# A minibinder on the helical face of MJ0142

The binder covers a mostly helical surface of MJ0142, a putative toxin from Methanocaldococcus jannaschii. On this surface, a hydrophobic patch edged by lysines lies beside a polar stretch of glutamates, asparagines and tyrosines.

Target sequence: MRLKIMELRYKRELEKLIEKAEKSLEASENLYNSEFYDFAVSRIYYSMFYCVKALLLTKEINPKKHSGVLKMFAKEFIKTNELDVELFEYINEAYNYRQTADYDATIEIKKEEAEYLLHKGHIFLNKTKKYLISKNILKGENDNTKS

Starting minibinder, 94 residues: DVEEEEDIFSDRMVKFLFQQVRNILKEYRDGGDHIDEDDLEFIIFLLEVILDRLEEQQRKSGGSNKKNERQIRAAKKILRALREELRARKRRSQ

The predicted pose of the binder on its target:
């Protein structure tokens, strides 16, 4: 079973990537609440980015560049219908906002844009975790609270 | 208001996806290189997502959005050409 092989080789790294995604989203909420929308959007993108890296790791794919991450995410999870195309749209939008803010200092991210992306970041993380739990790669949160 | 906000971001999404297609094509045009097969397949995918969104928007508008109609025609034309190029490359690699 591919899942059993994955659990033996990549489980620790995958769990770390999800933890980074969670921490990035927490940081983005704090930055959003402090009205640092440019910084919040950057953390939202990184949350989604770490989610996708974790997903790609289940297929033993580790792209070095951000554009490679989006391309392989589309190829391996969206074109296959394993995940909804809306997730690709969310991360692509966050990527473009981050890229625009990095290269053009005169562009300011508006509150409404940061709020929209923050909401989509939560959806992205939740759907990523649900997918990984359904494949027995992550433990469900209920499993951890039973003891 | 939530539906209105999603429509605004959907329009921006289409713009960003088109920009990504143009950026990839510009790199190959400026470098004089042929598009590699993976990038060609990715551009085709991006255009398919754009087309699905534009056609959904057109259906919601009752067919009255002339800008969308032009974008749909342009995307279909480009998509047809790129699919022909991909098929031609696969024939040559045989």
């Amino acid at each position: 079973m591919r899942l059993k092989i994955m659990e033996l080789r990549y489980k620790r790294e995958l769990e770390k990537l999800i933890e980074k995604a969670e921490k990035s989203l927490e940081a983005s909420e704090n930055l959003y609440n402090s009205e640092f929308y440019d910084f919040a959007v950057s953390r939202i993108y990184y949350s989604m980015f770490y989610c996708v890296k974790a997903l790609l790791l289940t297929k033993e794919i580790n792209p070095k560049k951000h554009s490679g991450v989006l391309k392989m995410f589309a190829k391996e999870f969206i074109k296959t219908n394993e995940l909804d195309v809306e997730l690709f749209e969310y991360i692509n939008e966050a990527y473009n906002y981050r890229q625009t803010a990095d290269y053009d200092a005169t562009i300011e991210i508006k509150k409404e844009e940061a709020e929209y992306l923050l909401h989509k970041g939560h959806i992205f993380l939740n759907k990523t975790k649900k997918y990984l739990i359904s494949k027995n790669i992550l433990k469900g949160e209920n499993d951890n609270t039973k003891s | 208001d939530v539906e209105e906000e999603e429509d605004i971001f959907s329009d921006r999404m289409v713009k960003f996806l088109f920009q990504q297609v143009r950026n990839i094509l510009k790199e190959y045009r400026d470098g004089g290189d042929h598009i590699d097969e993976d990038d060609l397949e990715f551009i085709i995918f991006l255009l398919e997502v754009i087309l699905d969104r534009l056609e959904e928007q057109q259906r919601k508008s009752g067919g009255s959005n002339k800008k969308n109609e032009r974008q749909i025609r342009a995307a279909k034309k480009i998509l047809r050409a790129l699919r022909e190029e991909l098929r031609a490359r696969k024939r040559r690699s045989q």

Binder helix 2 lays F42, F45 and L46 over the patch formed by target L70, A74, I78 and F88. On either side, binder D39 pairs with target K71, and binder R53 with target E89. Helix 1 sets F9, R12, M13 and F16 along the polar stretch.

All structures here are predictions, and the binding outcomes are calculated from their interfaces, with nothing measured. Each step modifies the running best, initially the starting design, and is compared with it.

## The hydrophobic patch and its polar neighbours

Step 1, L17→D/F45→Y, is predicted to impair binding severely. Binder L17 originally grazes target F88 and N92, while F45 rests against target A74, I78, K79 and F88. The variant cannot be placed reliably, so its contacts are unknown. Burying a carboxylate or hydroxyl near the patch may be costly, but neither change is isolated.

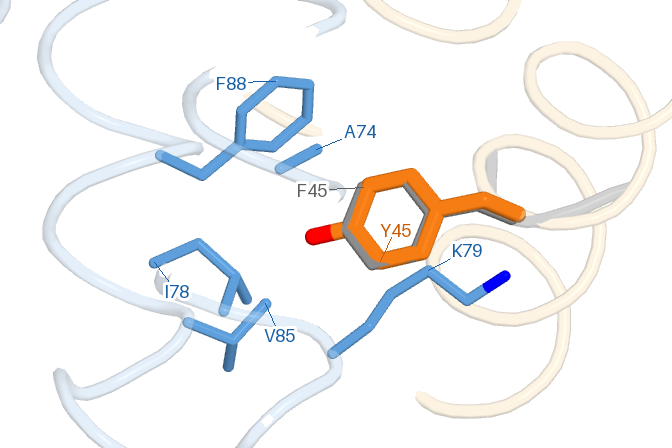
F45→Y, with the variant overlaid on the earlier pose, shows the old side chain in gray, the new in orange, and target A74, I78, K79, V85 and F88 in blue. Throughout, dashed lines are the polar contacts of just the one model drawn; the text counts only contacts that most of the models share.

Step 2 makes M13→F/R53→Q and ranks far worse. In the running best, binder M13 lies against target E89 and E93, and binder R53 forms a salt bridge with E89. No dependable arrangement emerges for the variant. A rigid ring among glutamates, the loss of a positive charge, or both could be responsible.

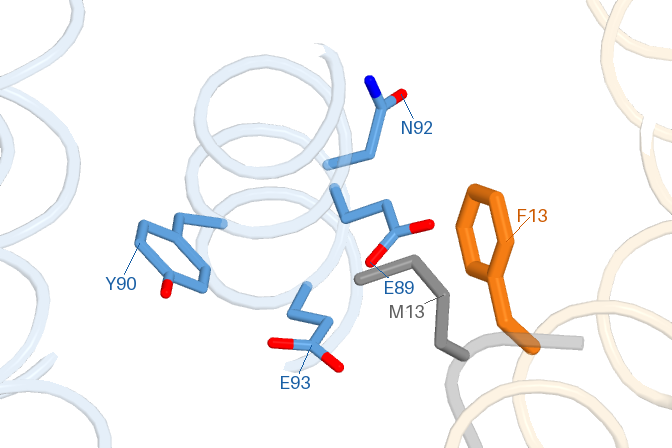
M13→F beside target E89, Y90, N92 and E93.

With F9→Y in step 3, predicted affinity is essentially unchanged. The ring still leans on target E113 and Y116, and the tyrosine adds a hydrogen bond to the backbone of target E112. That bond may only replace one to water. F9 stays.

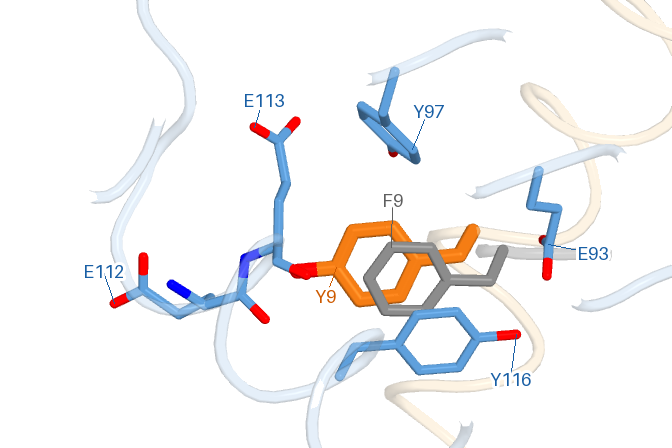
F9→Y near target E112, E113 and Y116.

Step 4, Q20→H, is disfavored by the calculation. The helix 1 glutamine only brushes target L70 and N92, yet with histidine the binder's placement becomes uncertain. Such faint contacts do not explain the loss.

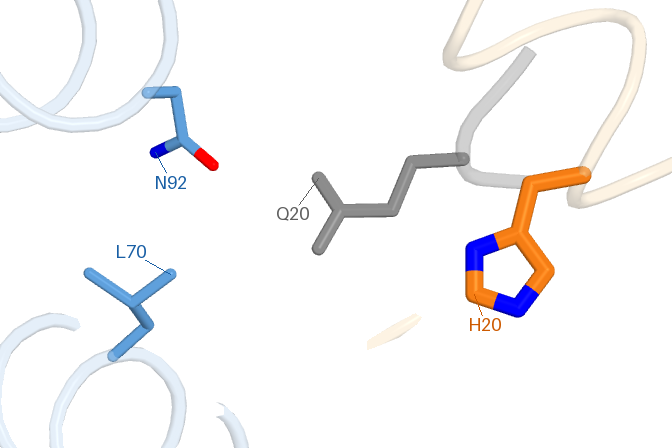
Q20→H with target L70 and N92.

## Around target E89 and E93

In step 5, M13→R is predicted to improve binding greatly. Arginine keeps methionine's packing against target E89 and E93, and adds a salt bridge to E93 and a hydrogen bond to target Y116. Nearby, the backbone of binder F16 gains a hydrogen bond to target N92, and binder L17 settles against target F88, although binder R12 loses its packing with target Y97. A long side chain with a positive tip plausibly suits this acidic site. This design becomes the running best.

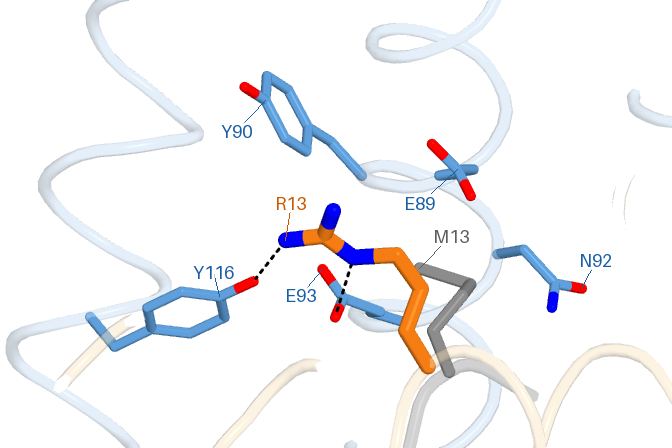
M13→R among target E89, Y90, N92, E93 and Y116.

Step 6 tries R53→A, and predicted affinity decreases. In the running best, this helix 2 arginine forms salt bridges with target E86 and E89. Alanine makes no lasting contact, and binder L17 also loses its packing against target F88. The acidic pair appears to reward a positive side chain long enough to reach it.

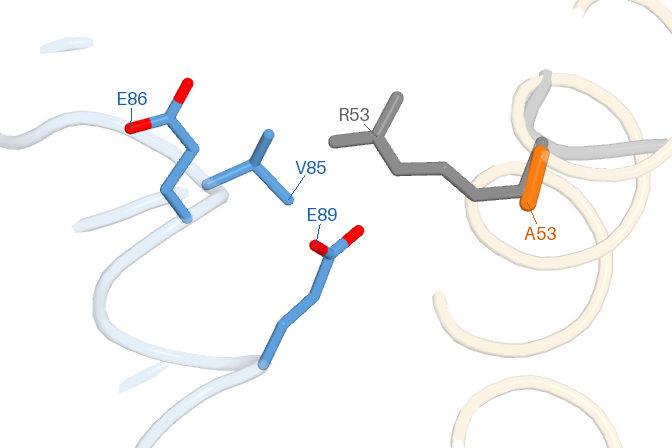
R53→A opposite target V85, E86 and E89.

## The asparagine stretch and the flanking charges

Step 7, R12→L/F16→V, ranks worse. Binder R12 has a salt bridge to target E113 and a hydrogen bond to target Y97, whereas leucine simply lies against Y97. Binder F16 covers target E93, N96 and Y97, while valine touches N92 and N96 and lacks the backbone bond to N92. Binder Q20 gains a hydrogen bond to N92, but binder L17 and F45 lose packing with target F88 and V85, respectively. Either change could contribute.

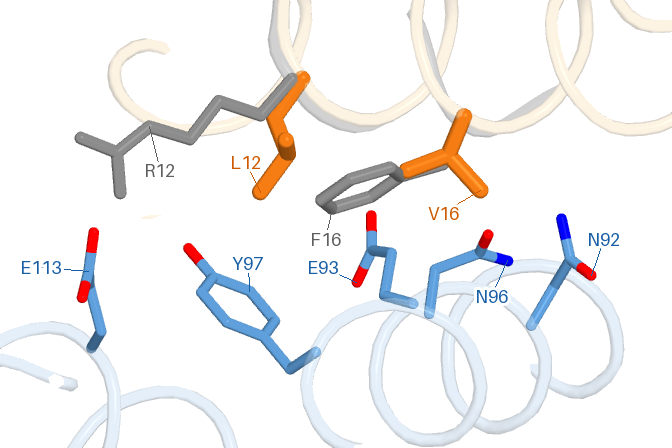
R12→L/F16→V with target N92, E93, N96, Y97 and E113.

The calculation disfavors F16→Y/R53→Q in step 8. Tyrosine preserves the ring's packing, and backbone hydrogen bonding now involves target N96 as well as N92. Binder Q53 offers a hydrogen bond to target E89 in place of the salt bridges to E86 and E89. The lost charge is the likelier cause, given step 6, though the pairing leaves this open.

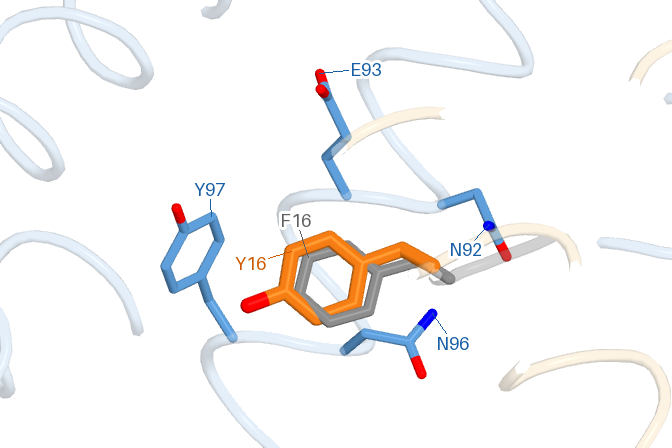
F16→Y alongside target N92, E93, N96 and Y97.

Step 9 makes F16→V alone, which is predicted to impair binding. Valine again meets target N92 and N96 while giving up E93, Y97 and the backbone bond to N92, and binder L17 loses its hold on target F88. This change could therefore account for step 7. Valine branches close to the backbone and is a poor helix former, so it may disturb how helix 1 sits.

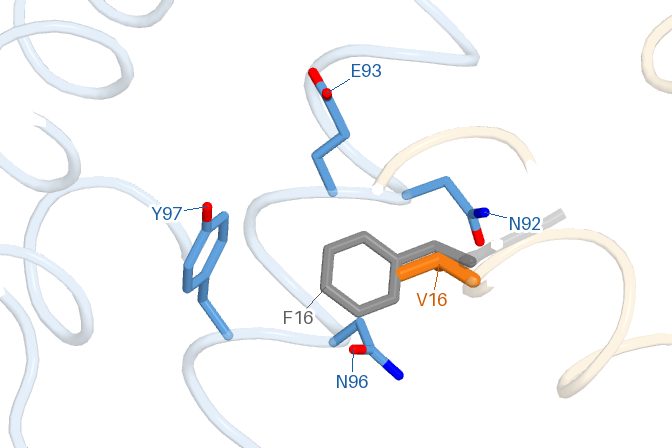
F16→V facing target N92, E93, N96 and Y97.

Step 10 combines D39→L/R53→K, and predicted affinity decreases. Leucine cannot keep the salt bridge to target K71 and only skims it, while lysine pairs with target E89 but misses E86. The binder shifts: its D38 takes over K71, and its Q20 hydrogen-bonds to target N92 and N96. Meanwhile, binder R12 and F16 lose their hydrogen bonds to target Y97 and N92, and binder R13 its packing with target E93. The new contacts apparently do not compensate.

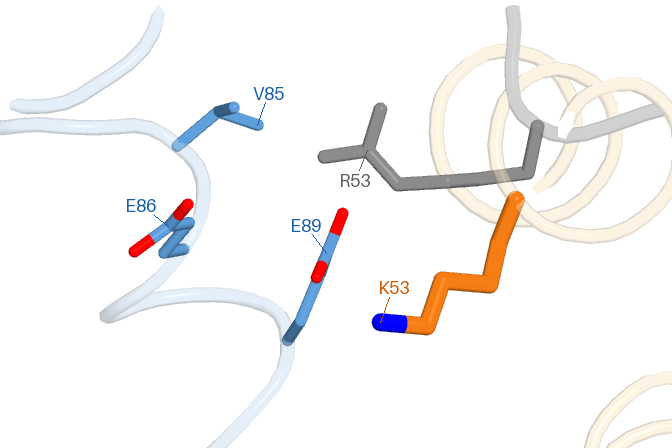
R53→K next to target V85, E86 and E89.

## The aromatic contacts and the edge near target Y116

Step 11, E5→I, ranks about level with the running best. Near the start of helix 1, glutamate scarcely reaches target Y116, whereas isoleucine rests against it. Extra hydrophobic contact at this edge brings no clear gain, and the change is not kept.

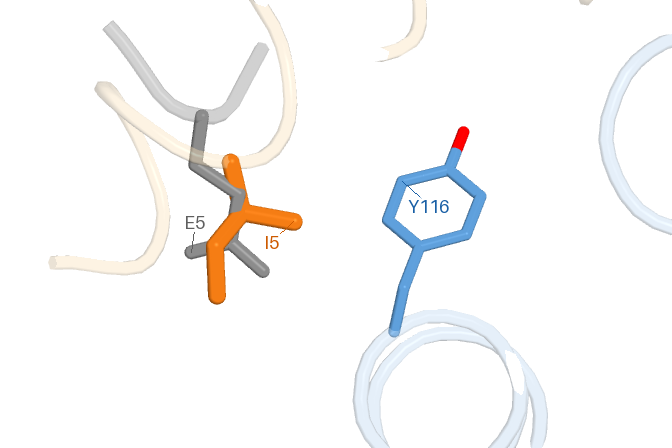
E5→I beside target Y116.

Step 12, F16→A/S64→A, is favored by the calculation. Binder A16 retains the backbone bond to target N92 and the contact with N96, but sheds the ring's packing against E93 and Y97. Binder position 64, in a loop, has no persistent target contact before or after. Binder D38 now touches target K71, and binder R13 loses its salt bridge to target E93.

These contacts do not readily explain the gain. Alanine favors helices and may let helix 1 sit more comfortably than valine or a bulky ring does, but the loop change could also matter. Both are carried forward with R13.

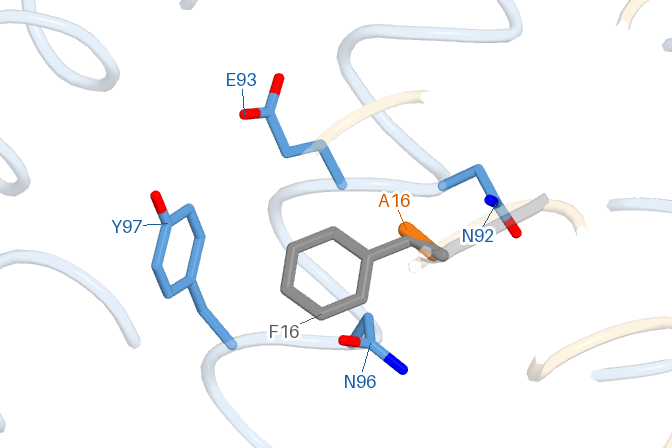
F16→A with target N92, E93, N96 and Y97.

With R12→Y/F45→M in step 13, predicted affinity decreases sharply. Beforehand, binder R12 pairs with target E113, and binder F45 spans target A74, I78, K79, V85 and F88. The variant's position is too uncertain to assign contacts. Flexible methionine may fill the patch less well than a flat ring, and tyrosine removes a charge facing an acidic surface. Their effects cannot be separated.

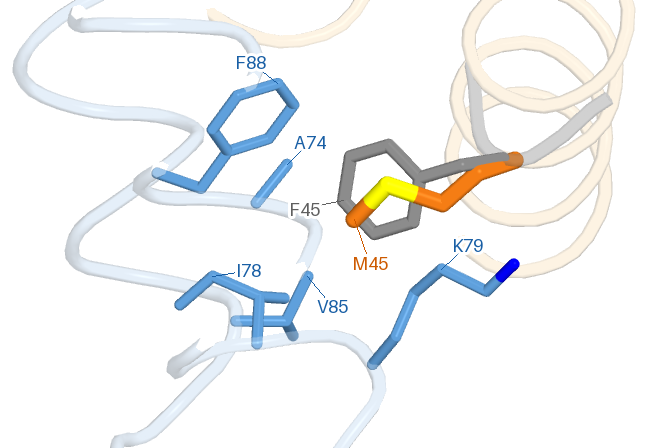
F45→M at target A74, I78, K79, V85 and F88.

Step 14, I8→K/F9→A, ranks better. Binder A9 still touches target Y116 but no longer E113, and neither side chain at binder position 8 makes a stable contact. Binder R12 switches its salt bridge from target E113 to E93, while binder R13 and A16 gain packing with target Y90 and E93, respectively. Removing the ring may let helix 1 settle differently, and lysine may add a distant attraction to the glutamates. Both changes join the running best.

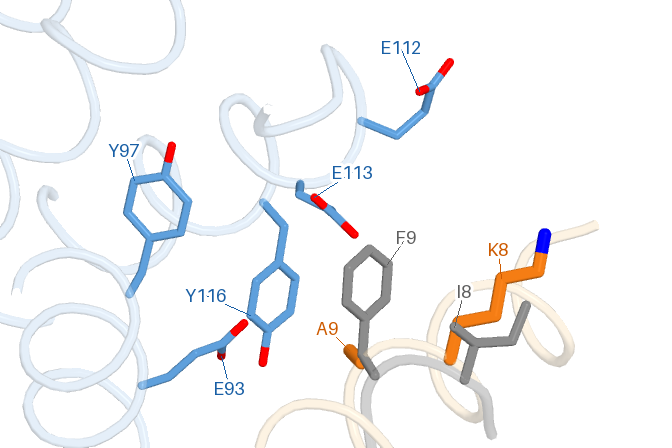
I8→K/F9→A with target E93, Y97, E112, E113 and Y116.

## Along binder helix 1

Step 15, E5→K/D30→K, leaves predicted affinity about where it was. Binder K5 grazes target E112 just as glutamate does, and binder position 30 stays out of steady contact. Extra positive charge at the periphery seems to offer little, and neither change is retained.

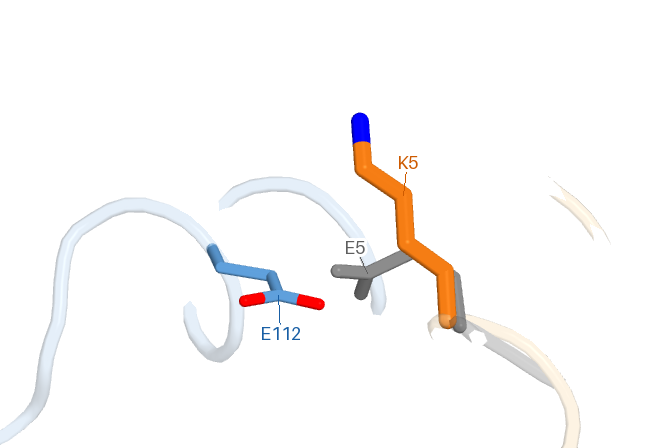
E5→K near target E112.

In step 16, S10→L/D30→K is neither favored nor disfavored. Neither binder position engages the target consistently, before or after, which fits the flat result. Binder Q20 loses its packing against target Y95 without evident cost. The running best stands.

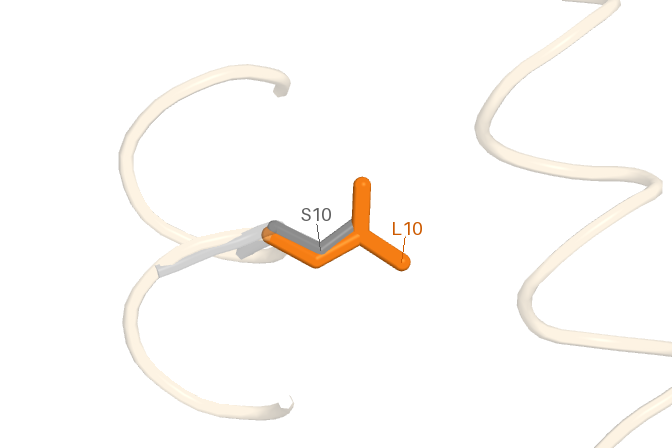
S10→L, with no target residue close enough to be drawn.

Step 17, Q19→N, ranks much the same. The shorter amide keeps glutamine's packing against target N96 and adds a hydrogen bond to it. As in step 3, an added hydrogen bond does not translate into a predicted gain, and Q19 remains.

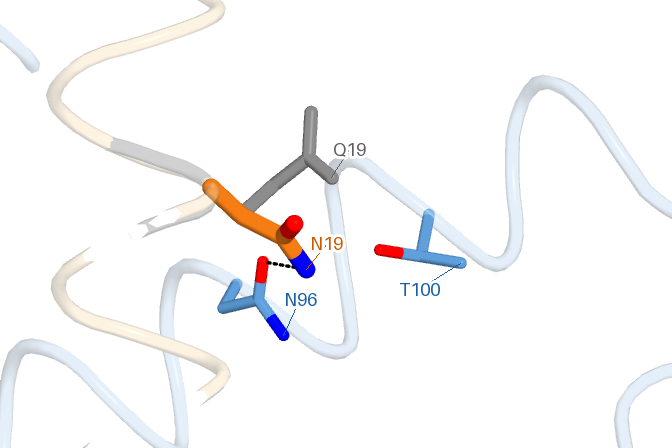
Q19→N beside target N96 and T100.

Step 18, R12→N/E27→Y, is predicted to impair binding. Binder R12 pairs with target E93 and lies against E113, while asparagine only brushes target E93 and Y97. Binder Y27 loses the faint contact that glutamate has with target K65. Binder R13 also loses its hydrogen bond to target Y116, and binder Q20 its packing with target Y95. Arginine's missing reach and charge are the more plausible cause, though that change is not isolated.

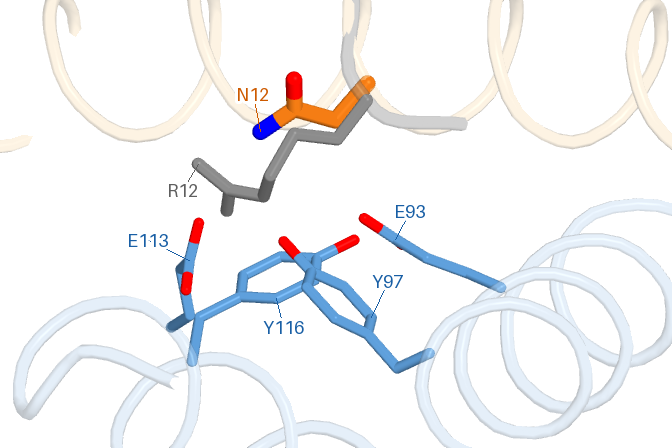
R12→N with target E93, Y97, E113 and Y116.

## The interface as a whole

The overall best is the design from step 14, carrying I8→K/F9→A/M13→R/F16→A/S64→A. It ranks far better than the start, and its interface is predicted with confidence.

Final sequence: DVEEEEDKASDRRVKALFQQVRNILKEYRDGGDHIDEDDLEFIIFLLEVILDRLEEQQRKSGGANKKNERQIRAAKKILRALREELRARKRRSQ

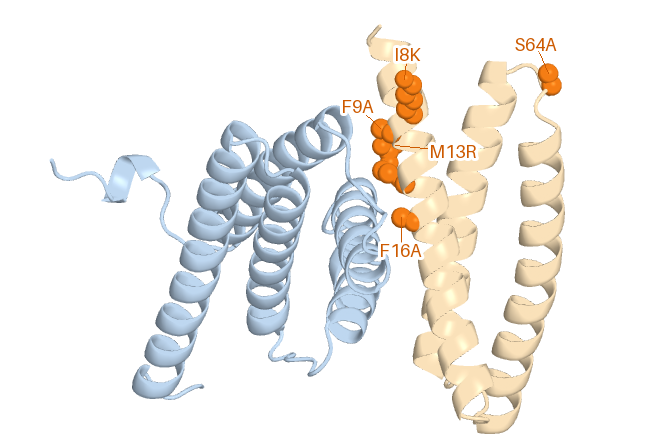
The final complex, with the target in pale blue, the binder in pale orange and side chains that differ from the start as orange spheres.

The predictions favor a binder that covers the hydrophobic patch with nonpolar side chains and meets the glutamates with arginines. On helix 2, F42, F45 and L46 gather around target F88, joined by L17 from helix 1, with binder V49 against target V85 and E89. Binder D38 and D39 pair with target K75 and K71, and binder R53 with target E86 and E89.

On helix 1, arginine at position 13 gives the clearest single gain, and in the final model it pairs with target E89 and hydrogen-bonds to target Y116. Binder R12 takes target E93. Small alanines suit binder positions 9 and 16, although each arrives with a second change.

The calculations argue against histidine at binder position 20, valine at 16 and alanine at 53. Every variant that replaces binder R12, L17, D39 or F45 also ranks worse, though always as part of a pair. Extra peripheral charge, packing or hydrogen bonds make little predicted difference, so the favored use of positive charge is on long side chains that reach the target's glutamates directly.